Reading a minibinder's interface with indole-3-glycerol-phosphate synthase

A tyrosine on a helix of the target, indole-3-glycerol-phosphate synthase from Actinomycetes, offers a binder both a ring to pack against and a hydroxyl to hydrogen-bond with. Here a 64-residue minibinder covers it and the surrounding surface. All structures and outcomes are computed rather than measured.

Target sequence: MIAEVKRASPSAGSLATIADPAKLARAYEDGGARIISVLTEERRFHGSLDDLDAVRAAVSIPVLRKDFVVQPYQIHEARAHGADMLLLIVAALDQSALVSMLDRTESLGMTALVEVHTEQEADRALKAGAKVIGVNARDLTTLEVDRDCFARIAPGLPSNVIRIAESGSAAPVTCWRTPARALMRCWSVKVW

Starting binder: DPMDEFLEEFKEKGFKLKEIENDDEDAVYWAKDPEDGFIYDIEYNKNDKEPVIEPLMMIFQDDF

Predicted complex (target, then binder):
Amino acid sequence: MIAEVKRASPSAGSLATIADPAKLARAYEDGGARIISVLTEERRFHGSLDDLDAVRAAVSIPVLRKDFVVQPYQIHEARAHGADMLLLIVAALDQSALVSMLDRTESLGMTALVEVHTEQEADRALKAGAKVIGVNARDLTTLEVDRDCFARIAPGLPSNVIRIAESGSAAPVTCWRTPARALMRCWSVKVW
Amino acid sequence: DPMDEFLEEFKEKGFKLKEIENDDEDAVYWAKDPEDGFIYDIEYNKNDKEPVIEPLMMIFQDDF
């Protein structure tokens, strides 16, 4: 499991839950998480590099930086703050940028988690040399969740590629970060 | 306790729960969906009184 430290999201807005990223990361590690993901994007997720530093110092397991990486300096920045893994989003990069940034990530001793939403993006990730592919069932523009997305993409991936399911296939995105009773009603109405 | 009532709703729907943290300020649980095995993170700040639920990112075939 990859357990995530975040303070807000575009779909849920700003909700103060657990204030101490180091405490939360240690609890996740003790609970059996294999990797800690840290949101560092400030505007939409209210994350920071300070949160990455705090989590890095608190746990011994690998740490993933999640941000919108679109420039090479961000890759160096992640390594300087102790990240072991870095998110690259296929939808945010043309093919030449994807190849270049994946190469840069690996050259700095990090593992890229290459996020895809479609079979076409998975093909692009494979052509770029991705070794770890995350399937995100959430549409970045509509925030809708396609429940069968992982089932369509994962079987087509080579056996030597690590496959990650990034978003819940069981809950609509519109129920995320809502009050828990409202979320349970959403699931009941959309009984699968 | 409002948290106990909320967690009971998950148990009634057949979710498997694991306590990750529970102290005076906050509680964290993981809930496994029996239908597809997906694991959700449940975070409760005892000052805010409203739980937050989000899916975990899963490496294929993760379990608890």

Each variant is made from the parent sequence, meaning the best design so far. Edited positions always belong to the binder.

Problem. Binder strand residue P55 rests on target S167 and W176, and loop residue L56 on target M1 and A3. Sort P to Q at position 55 with L to Y at position 56 into one of three bins: stronger predicted binder, weaker, or no change.

Solution. Weaker predicted binder. No reliable pose emerges. The larger, more polar side chains may fit poorly, but their effects cannot be separated.

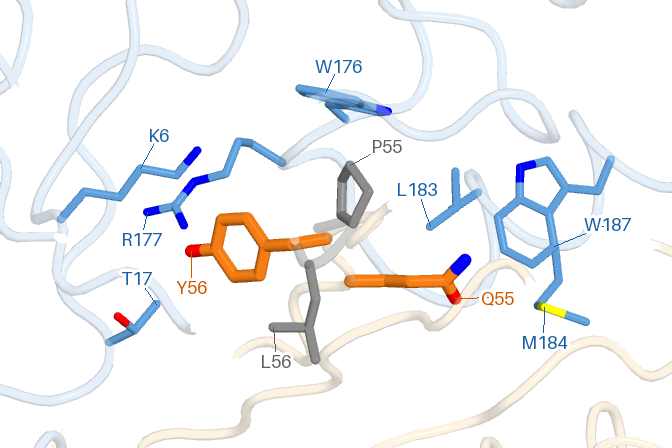
P to Q at position 55 and L to Y at position 56, overlaid on the parent pose near target W176 and W187, with old side chains gray, new ones orange and target residues blue. Dashes in these pictures mark polar contacts in a single prediction; only those that persist from model to model count as bonds in the text.

Problem. On the binder's strands, D23 forms a salt bridge with target K23, and Y40 touches target W187. Where does a variant with D to Y at position 23 and Y to I at position 40 land relative to the parent sequence?

Solution. Below it in predicted binding. Its placement is uncertain. Losing the charge pair, the aromatic contact or both could be responsible.

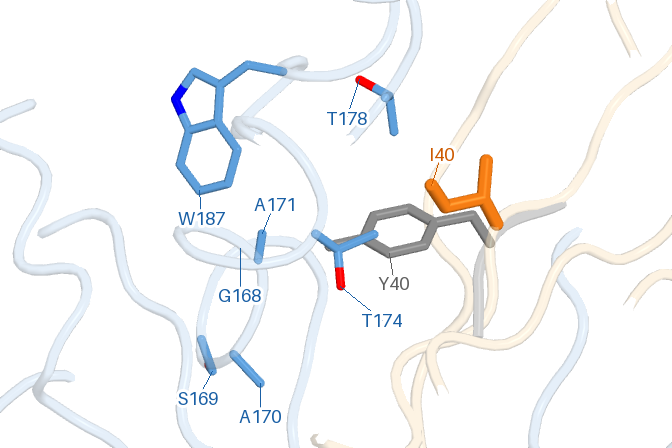
Y to I at position 40, near target A170 and W187.

Problem. Binder strand residue E54 forms salt bridges with target K6 and R177. Suppose E to N at position 54 were present. Would this become a poorer binder?

Solution. Yes, a far poorer one by prediction, with no dependable pose. Asparagine is shorter and neutral, so it probably cannot satisfy these positively charged neighbors.

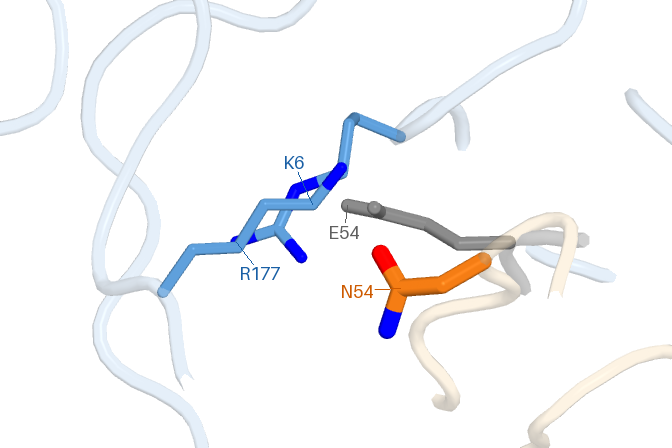
E to N at position 54, overlaid on the parent pose beside target K6 and R177.

Problem. In the binder's second strand, D26 touches target I18 and pairs with K23, while W30 lies against target M1, Y28, G31 and A33. Should D to E at position 26 with W to T at position 30 be considered a downgrade?

Solution. Yes, a large predicted downgrade, and the binder cannot be placed reliably. Threonine probably cannot cover the patch beneath the broad tryptophan ring, though the longer acid may also contribute.

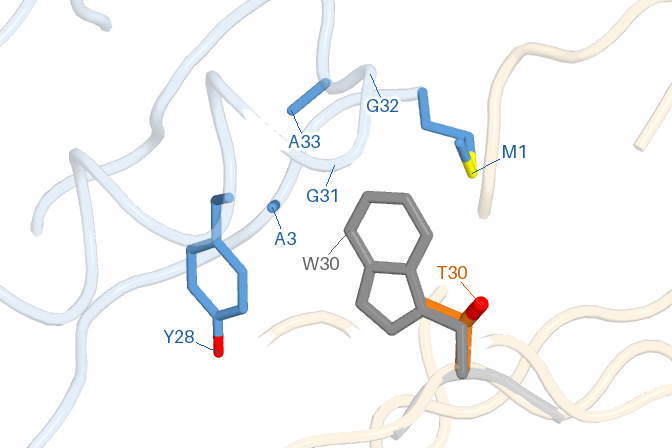
W to T at position 30, overlaid on the parent pose near target M1, Y28, G31 and A33.

Problem. Binder loop residue D48 grazes target A16 and T17, and strand residue V52 contacts target L15 and R177. True or false: with D to N at position 48 and V to E at position 52, the binder no longer binds as well.

Solution. False; it is predicted to bind about as well, and the edits are not kept. N48 has no lasting contact, while E52 still touches target L15. The pose shifts, trading some contacts for another, which may accommodate the new charge.

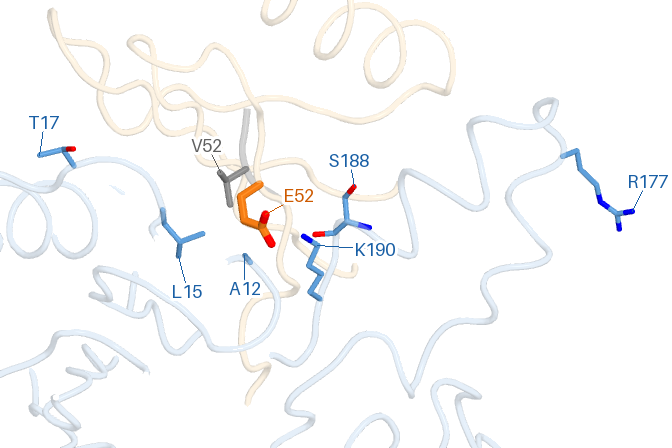
V to E at position 52, near target L15 and R177.

Problem. Binder E54 pairs with target K6 and R177, and binder L56 meets target M1 and A3. Were the binder to carry E to M at position 54 and L to F at position 56, how would it fare?

Solution. Likely worse than the parent sequence, and modelling finds no trustworthy pose. Methionine, like asparagine, removes the negative charge, a plausible cause, although the bulkier F56 could matter too.

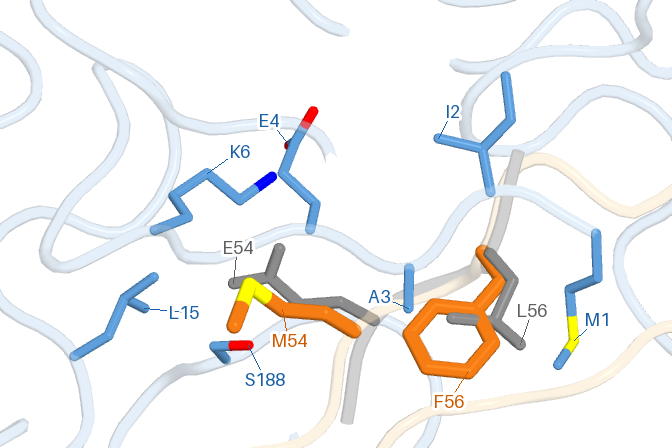
E to M at position 54 and L to F at position 56, near target M1, A3 and K6.

Problem. Y44, in the binder's third strand, makes no persistent target contact. Sort Y to T at position 44 into a bin: stronger binder, weaker binder, or no change.

Solution. Essentially no predicted change, so the parent sequence stays. The pose shifts and T44 just brushes target T17, suggesting that the tyrosine contributes little directly.

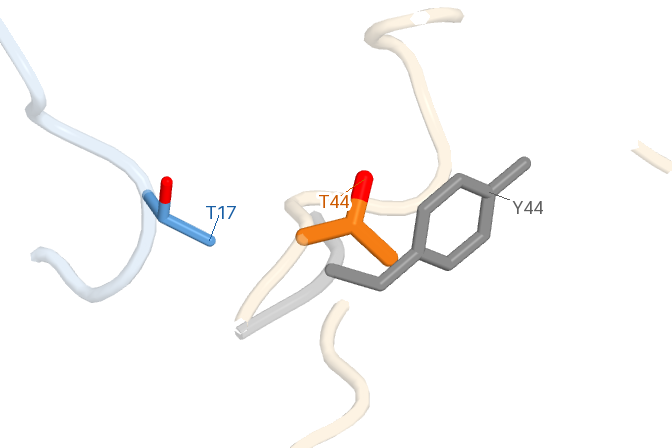
Y to T at position 44, near target T17.

Problem. Binder P55 sits against target S167 and W176. Where does P to S at position 55, alone, land relative to the parent sequence?

Solution. Far below it in the prediction, with no settled pose. Proline restricts the backbone and offers a nonpolar ring. Neither serine nor glutamine does so, which may explain why both variants lose ground.

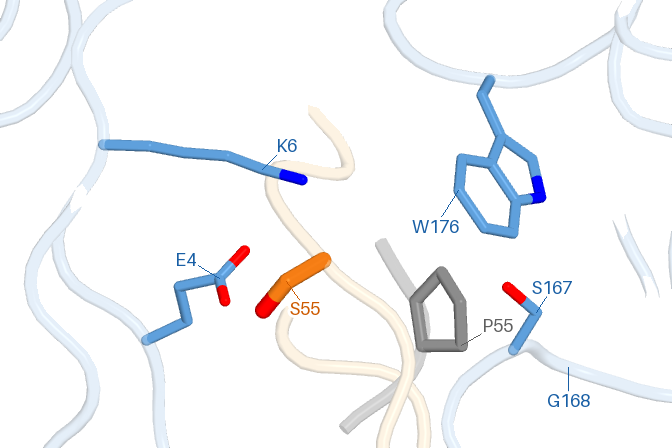
P to S at position 55, overlaid on the parent pose near target S167 and W176.

Problem. F6, in the binder's helix, touches target A180 and M184. Suppose F to V at position 6 were present. Would this become a poorer binder?

Solution. No, a better one by prediction, and the edit is carried forward. V6 keeps both contacts. Binder E50 now touches target P179 and binder P51 gains a backbone hydrogen bond with target A180, while binder M57 leaves target I164. The smaller side chain may let the nearby loop settle closer.

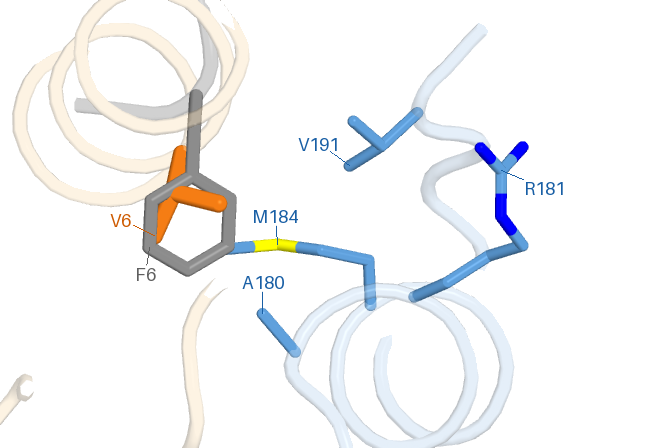
F to V at position 6, near target A180 and M184.

Problem. Binder helix residue E9 touches target M184. Binder strand residue M57 shares a backbone hydrogen bond with target I2 and contacts I2, K66 and E166. Is E to D at position 9 with M to I at position 57 a downgrade?

Solution. Yes, a predicted downgrade, without a credible pose. Aspartate has less reach, and branched isoleucine may fit less readily than flexible methionine; either could be responsible.

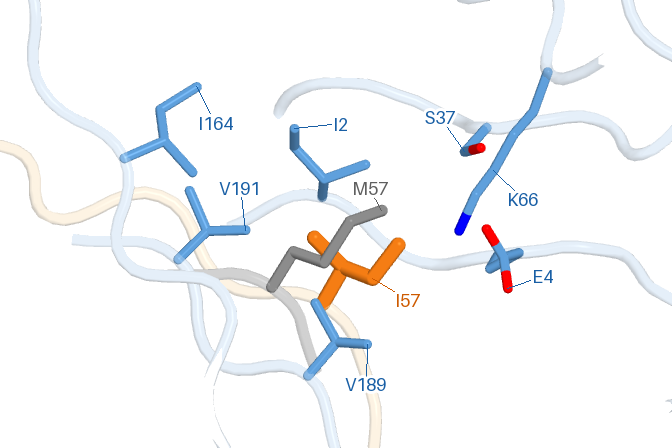
M to I at position 57, near target I2, K66 and I164.

Problem. On the binder's strands, E21 lies against target K23 and A27, while Y44 has no regular partner. True or false: with E to L at position 21 and Y to W at position 44, the binder no longer binds as well.

Solution. False; it is predicted to bind far better, and both edits join the parent sequence. L21 touches target K23, W44 makes no stable contact, and contacts from binder E9, E50 and P51 disappear. Leucine may suit the lysine's hydrocarbon stem, and tryptophan may support the binder's fold, but the contacts do not explain so large a gain or assign it to either edit.

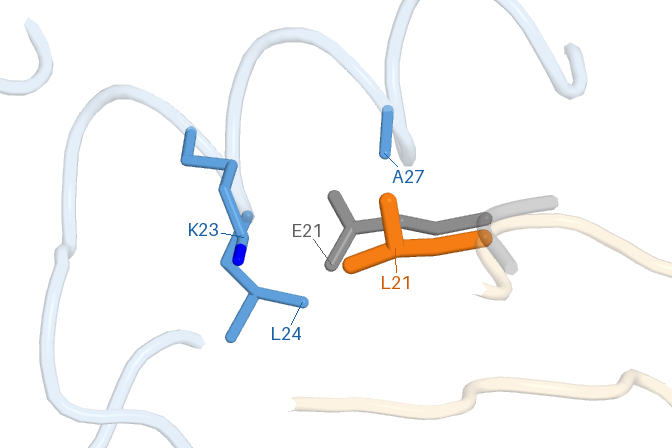
E to L at position 21, near target K23, L24 and A27.

Problem. Binder strand residue I53 only skims target L183. Were the binder to carry I to D at position 53, how would it fare?

Solution. Likely worse, according to the prediction. D53 finds no consistent partner and the pose moves. Binder E43 reaches target L24, but binder F60 loses its backbone hydrogen bond with target R163. Aspartate favors strands less than isoleucine does and may unsettle this one.

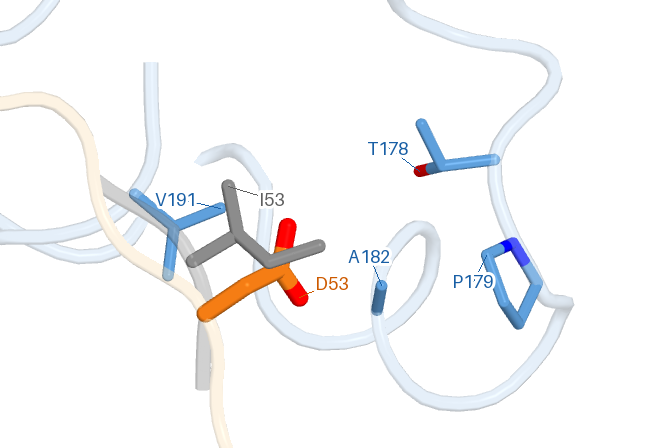
I to D at position 53, near target T178, P179 and A182.

Problem. Binder helix residue K13 has no sustained target contact. Binder strand residue E43 pairs with target K6, hydrogen-bonds to T17 and Y28, and touches I18. Sort K to Q at position 13 with E to I at position 43: stronger binder, weaker binder, or no change?

Solution. Stronger predicted binder, and both edits are kept. Q13 meets target R177 and I43 meets target A16. In the shifted pose, binder E35 gains a salt bridge with target R177 and binder D48 a hydrogen bond to the target T17 backbone. This rearrangement may outweigh the lost polar contacts, though neither edit is tested alone.

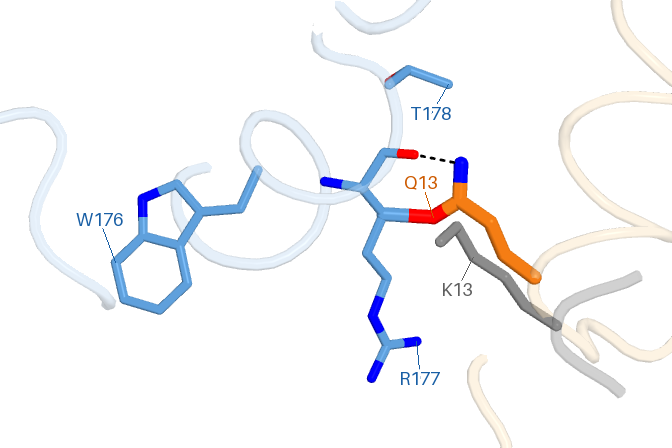
K to Q at position 13, near target W176, R177 and T178.

Problem. On the binder's strands, L21 contacts target K23 and A27, and F38 contacts target A165 and A170. Where does L to F at position 21 with F to I at position 38 land relative to the parent sequence?

Solution. Far below it in predicted binding. F21 keeps the same partners, but I38 scarcely reaches target A170. The pose shifts, and salt bridges to target K23 and R177 are lost. Removing the ring at 38 may leave a gap, although added bulk at 21 could also contribute.

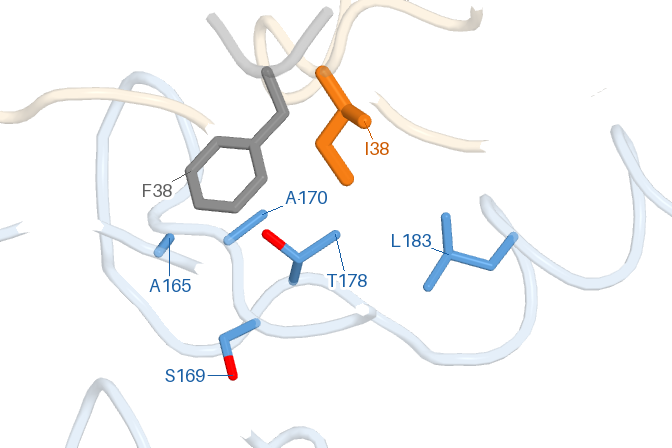
F to I at position 38, near target A165 and A170.

Problem. On the binder's strands, N45 hydrogen-bonds to the target T17 backbone, and I59 nestles against target M1, I2 and R34. Suppose N to I at position 45 and I to V at position 59 were present. Would this become a poorer binder?

Solution. Yes, a far poorer one by prediction. I45 touches target L15 through I18, and V59 touches target I2 and I164. The pose moves, and binder D48 loses its hydrogen bonds to target T17. Nonpolar contact may be a poor substitute for hydrogen bonding along this loop, though the shorter V59 may share the blame.

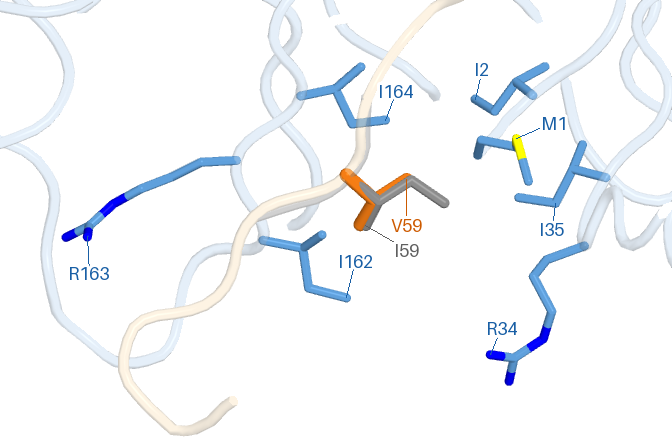
I to V at position 59, near target M1, I2, R34 and I164.

The best design is predicted to bind far better than the start. It carries F to V at position 6, K to Q at position 13, E to L at position 21, E to I at position 43 and Y to W at position 44.

Final binder: DPMDEVLEEFKEQGFKLKEILNDDEDAVYWAKDPEDGFIYDIIWNKNDKEPVIEPLMMIFQDDF

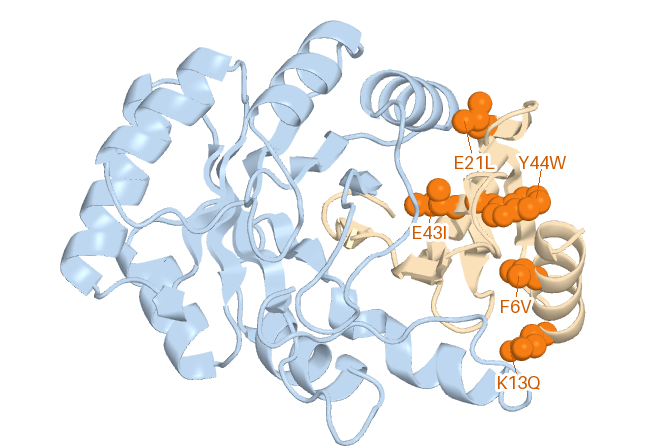
The final complex, with the target pale blue, the binder pale orange and side chains that differ from the start as orange spheres.

Against this target, the predictions most clearly favor an acid at binder position 54 facing target K6, proline at 55, isoleucine over aspartate at 53, and valine over phenylalanine at 6. In the modelled complex, binder W30 and D41 engage target Y28, binder acids surround target K23 and R177, and binder residues 57, 58 and 60 pair their backbones with target strands.

Less certainly, because the edits come in pairs, the predictions favor aromatic rings at binder positions 30 and 38, leucine at 56, methionine at 57, isoleucine at 59 and a hydrogen-bonding side chain at 45. They also favor binder L21 together with W44, and Q13 together with I43. They argue against neutralizing position 54, replacing the proline with a polar residue, shrinking the interface rings, or giving up hydrogen bonds to target T17 for nonpolar contact.